Designing a minibinder against flagellar FliJ

Our target is the flagellar FliJ protein from Sphingomonadales: MKTPYDGAMRVQQREIDDVRVAISVQVSQLVQIENNRAEVEAAMEREARIAAGDILFSSHAYVERMCAQRARLREDQAVVDAQLGRLRNKAMAAYSSFKAIESAADSFRTEAERARENAEQAQLDDRSATAFALGRGPVRRRSP

We start from this 79-residue minibinder: SKKELKVLLEIMIKLLEMLQKVYKEMKKSGGDKEDEKHILEQIEGLKKEIQMLTKILYKSEDKEEVEEIYEKIFKGRRR

The site is a helical face of FliJ. The binder's first helix lies along nonpolar target residues such as Ile16, Ile23, Ala91 and Phe98, while its second meets a more polar strip that includes Gln13, Asp17 and Arg20. Every structure and binding outcome here comes from computation rather than experiment. Each round mutates the best design so far, the incumbent.

Round one tests glutamine in place of Leu8, tyrosine in place of Leu15 and glycine in place of Ile56, and the predicted effect on binding is unfavorable. No reliable pose emerges. The original side chains cover the target's Ile23, Ile16 and Val31, so disturbed nonpolar packing is a plausible cause, though we cannot single out one mutation.

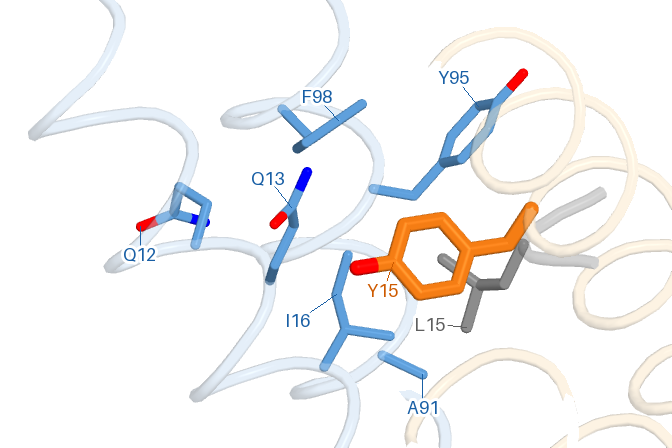
Tyrosine in place of Leu15, overlaid on the earlier pose near target Ile16, Tyr95 and Phe98, with the old side chain gray, the new orange and the target blue. In every panel, a dashed line is a polar contact in that particular model; some don't hold up in repeat predictions, and the text doesn't count them.

In round two, phenylalanine in place of Met12 is likely a large improvement. Methionine touches the target's Ile23; the ring keeps that contact and adds Arg20, probably because a flat surface suits the arginine's long stalk. The binder's Glu4 also gains a salt bridge to target Arg88. This becomes the incumbent.

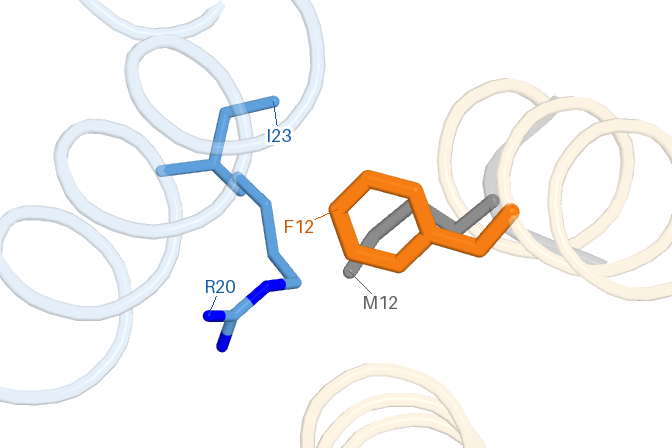
Phenylalanine in place of Met12, beside target Arg20 and Ile23.

Round three puts valine in place of Leu8, and the target is predicted to be engaged far worse. Leucine spans the target's Ile23 and Arg88, whereas the shorter valine reaches only Ile23, and the binder's Glu4 loses its salt bridge. Reach seems to matter here. We keep leucine.

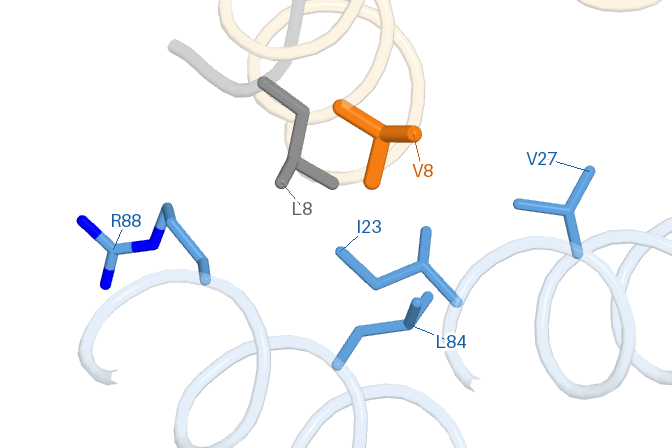
Valine in place of Leu8, near target Ile23 and Arg88.

Round four combines phenylalanine in place of Ile11 with methionine in place of Phe12, which is expected to reduce binding sharply. No convincing pose remains. Since the starting design docks with Met12, suspicion falls on Phe11, perhaps too bulky against the target's Ala91 and Met92.

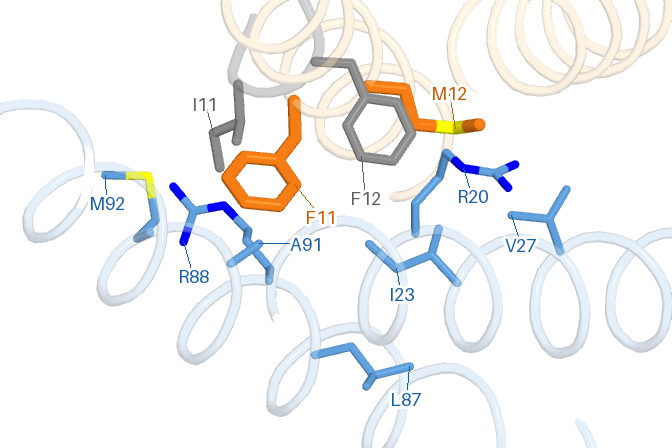
Phenylalanine in place of Ile11 and methionine in place of Phe12, among target Arg20, Ile23, Ala91 and Met92.

For round five we evaluate tyrosine in place of Phe12 and glutamine in place of Glu25, and the computed call is strongly favorable. Tyrosine keeps the packing on the target's Arg20 and Ile23. Glutamine stays against target Arg109 but gives up a salt bridge, while the binder's Gln42 gains a hydrogen bond to target Asp17. These contacts hardly explain so large a gain. Both mutations carry forward.

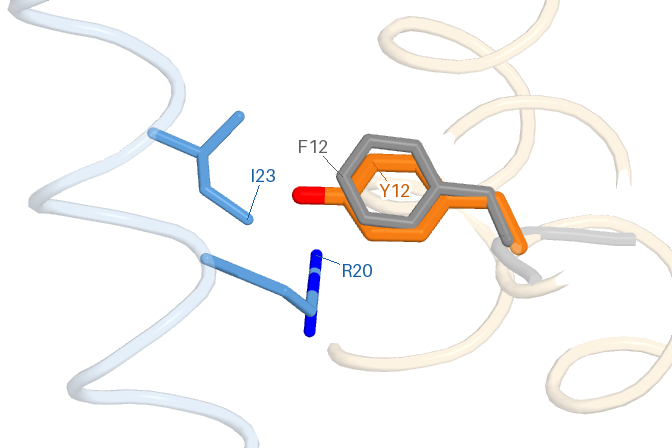
Tyrosine in place of Phe12, against target Arg20 and Ile23.

In round six, phenylalanine in place of Tyr12, arginine in place of Lys21 and lysine in place of Gly45 are likely a major setback. The ring's contacts are unchanged, and arginine preserves the salt bridge to target Glu102. Lysine packs on target Arg20, bringing like charges together. Repulsion or the missing hydroxyl could contribute, but neither is isolated.

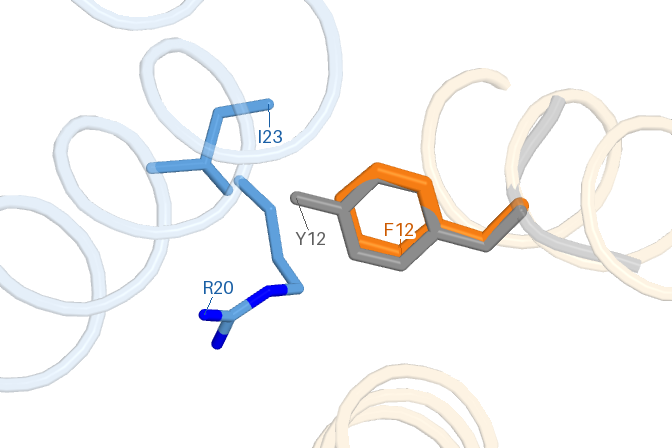
Phenylalanine in place of Tyr12, alongside target Arg20 and Ile23.

Round seven brings leucine in place of Glu4, valine in place of Leu8 and serine in place of Ile56, and modelled engagement is much poorer than the incumbent's. The pose shifts. Leucine finds the target's Asp81 and Leu84 but cannot form a salt bridge with Arg88, valine again misses Arg88, and serine lets go of Val31. Round three suggests the valine bears some responsibility.

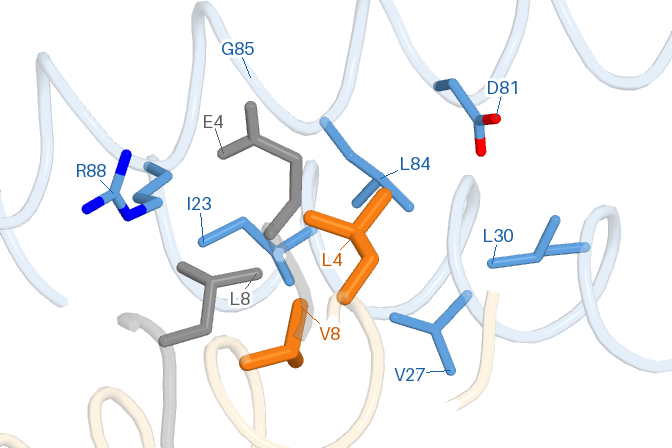
Leucine in place of Glu4 and valine in place of Leu8, near target Ile23, Asp81, Leu84 and Arg88.

What round eight does, with arginine in place of Lys21, phenylalanine in place of Met26 and lysine in place of Gly45, is improve predicted binding. Methionine has no lasting contact, but phenylalanine, at the far end of the first helix, packs on the target's Met9, Arg10 and Gln13. Arginine holds target Glu102 and adds Phe98, lysine again sits by Arg20, and the pose shifts.

The arginine and lysine also appear in round six, so the contrast points toward gaining Phe26, keeping Tyr12, or both. All three mutations join the incumbent.

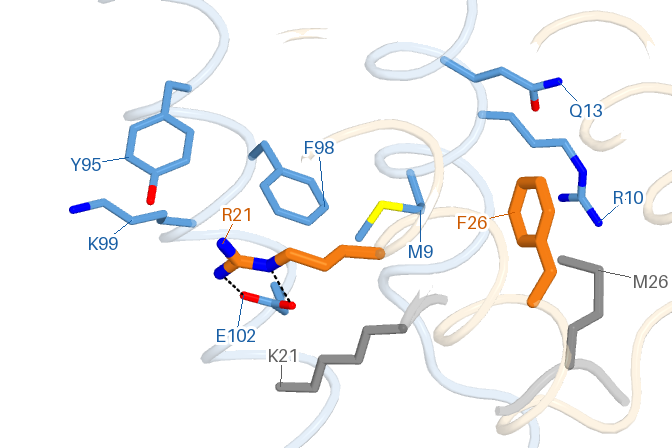
Arginine in place of Lys21 and phenylalanine in place of Met26, with target Met9, Arg10, Gln13, Phe98 and Glu102.

Round nine assesses methionine in place of Ile11, alanine in place of Gly31 and serine in place of Glu49, and the prediction is unfavorable. The binder moves, and methionine trades the target's Ile23 and Leu87 for Ala91 and Met92. Position 31, in a loop, stays off the target. Serine forfeits the salt bridge to target Arg20, perhaps leaving the binder's nearby Lys45 with less charge compensation.

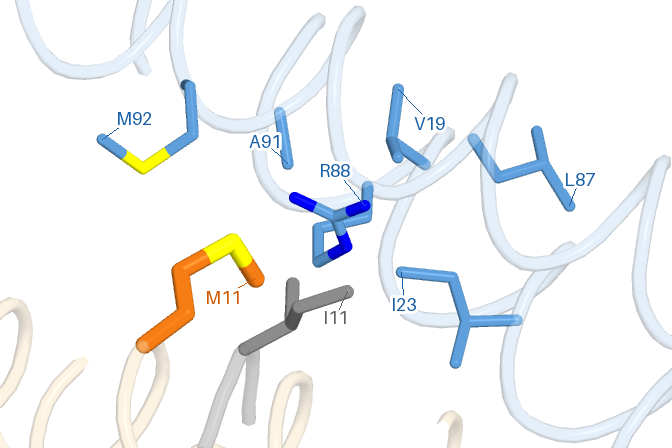
Methionine in place of Ile11, among target Ile23, Leu87, Arg88, Ala91 and Met92.

In round ten, glycine in place of Glu61 is likely a wash. Neither residue makes steady contact from this loop, which probably explains the indifference. The incumbent stays.

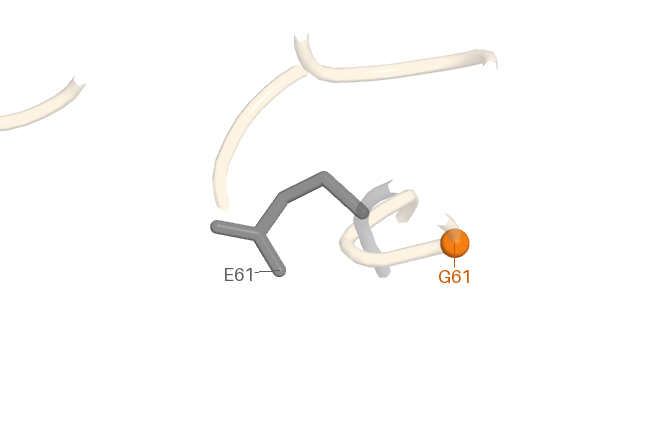
Glycine in place of Glu61, with no target residue close enough to draw.

With tyrosine in place of Gln42 in round eleven, the target is expected to be engaged far less well. Glutamine hydrogen-bonds to the target's Gln13. Tyrosine packs on Gln13 and Asp17 without that bond, and the pose shifts. This polar spot seems to prefer a flexible amide to a bulky ring.

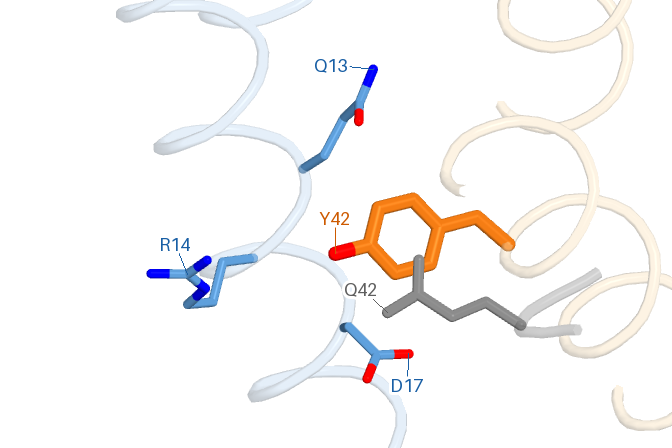
Tyrosine in place of Gln42, near target Gln13 and Asp17.

Round twelve places tyrosine in place of Met52 and does essentially nothing to predicted binding. Methionine has no persistent contact in the current pose, and tyrosine only grazes the target's Val27. We retain methionine.

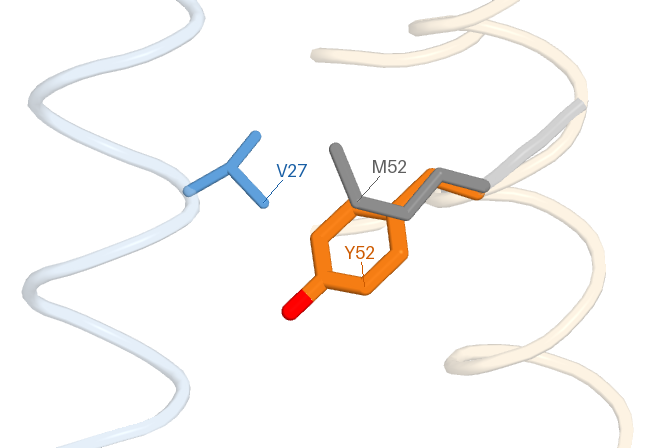
Tyrosine in place of Met52, by target Val27.

Round thirteen tests methionine in place of Gln25 and glutamate in place of Gln42, and the computed verdict is strongly unfavorable. No dependable pose is found. In the incumbent, Gln25 hydrogen-bonds to the target's Asp106 and Arg109, and Gln42 to its Gln13. Neither replacement side chain can ordinarily donate a hydrogen bond, so either might be responsible.

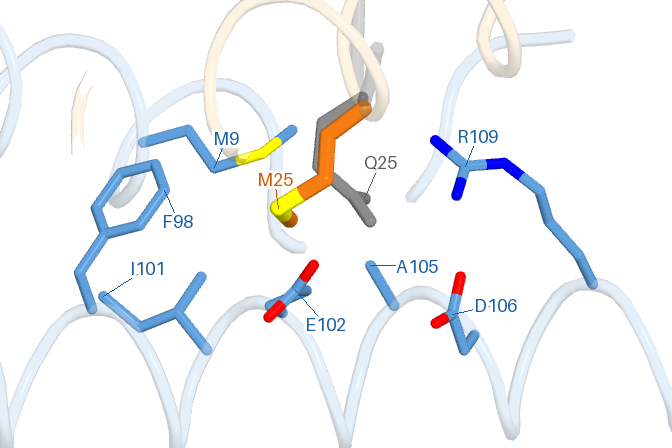
Methionine in place of Gln25, near target Met9, Glu102, Asp106 and Arg109.

In round fourteen, tryptophan in place of Phe26, threonine in place of Ser29 and glutamate in place of Leu53 are likely a severe setback. The model cannot settle on a pose. Tryptophan may crowd the target's Met9, threonine may disturb serine's hydrogen bonds to target Met1, Asp6 and Arg109, and glutamate puts charge where leucine covers target Val27. We cannot separate these possibilities.

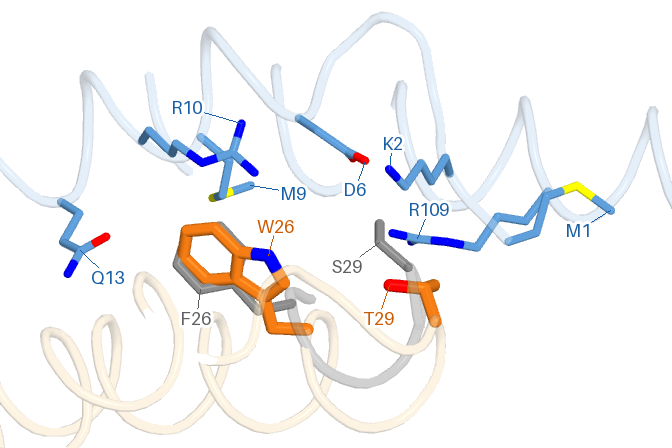
Tryptophan in place of Phe26 and threonine in place of Ser29, overlaid on the earlier pose near target Met1, Asp6, Met9 and Arg109.

Round fifteen has leucine in place of Lys28 and tyrosine in place of Asp35, and modelled engagement roughly matches the incumbent's. Leucine loses a salt bridge to target Asp106 but removes a like charge beside Arg109. Tyrosine exchanges a salt bridge with target Arg10 for packing there and a hydrogen bond to Gln13. The trades may cancel, and neither mutation is kept.

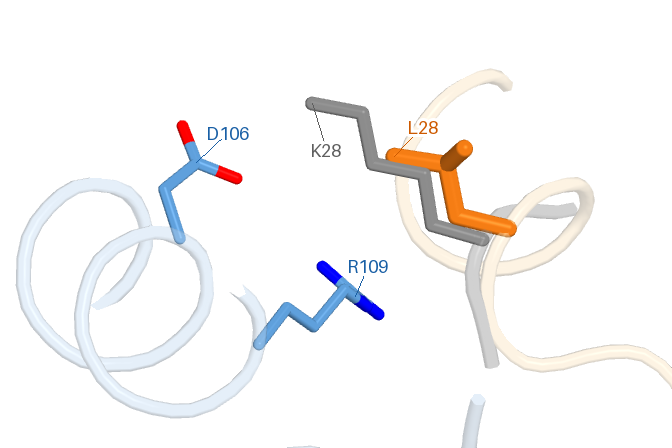
Leucine in place of Lys28, beside target Asp106 and Arg109.

Round sixteen tries methionine in place of Ile11 alone, leaving predicted binding essentially unchanged. Methionine covers the same target residues as isoleucine: Ile23, Leu87 and Arg88. Round nine's decline therefore probably involves its other mutations, with Ser49 the likelier suspect. Isoleucine stays.

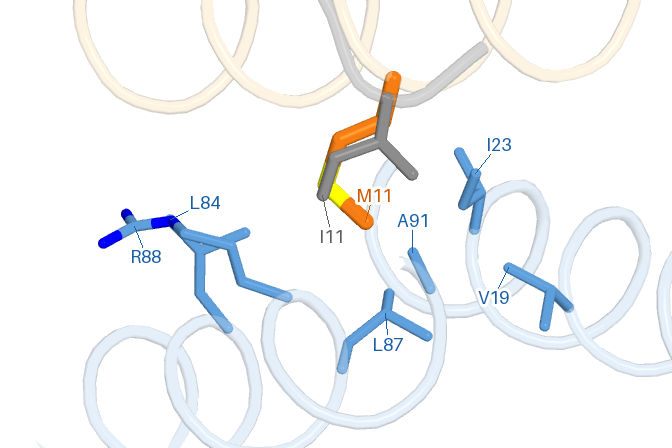
Methionine in place of Ile11, against target Ile23, Leu87 and Arg88.

The overall best comes from round eight and carries Tyr12, Arg21, Gln25, Phe26 and Lys45. It has a confidently modelled interface and is predicted to bind far better than the start: SKKELKVLLEIYIKLLEMLQRVYKQFKKSGGDKEDEKHILEQIEKLKKEIQMLTKILYKSEDKEEVEEIYEKIFKGRRR

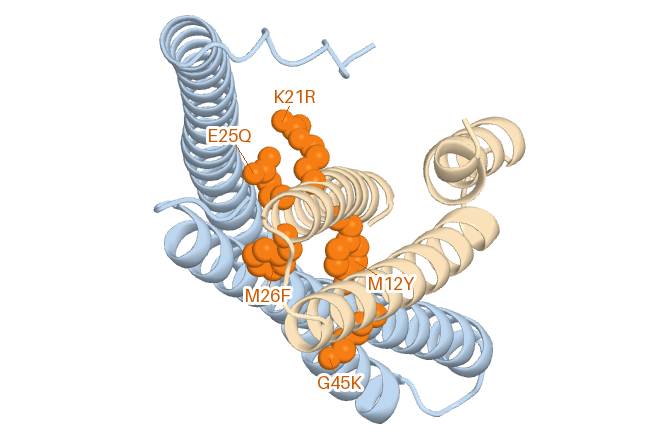
The final complex, with the target pale blue, the binder pale orange and side chains that differ from the start as orange spheres.

So what does this target want? The predictions favor a first helix that lays nonpolar side chains along it: leucine at 8, isoleucine or methionine at 11, and an aromatic at 12 against the target's Arg20 and Ile23. Leu15 and Met18 continue that stripe. The best model also has Phe26 on target Met9, Arg21 paired with target Glu102, and Gln25 and Ser29 hydrogen-bonding around target Arg109, though none of these is tested alone.

On the second helix, the predictions favor glutamine at 42 facing target Gln13 and, less certainly, glutamate at 49 facing target Arg20. They argue against shortening Leu8, putting a ring at 11 or 42, or replacing both interface glutamines together. The substitutions tried at the peripheral positions 52 and 61 offer no predicted gain.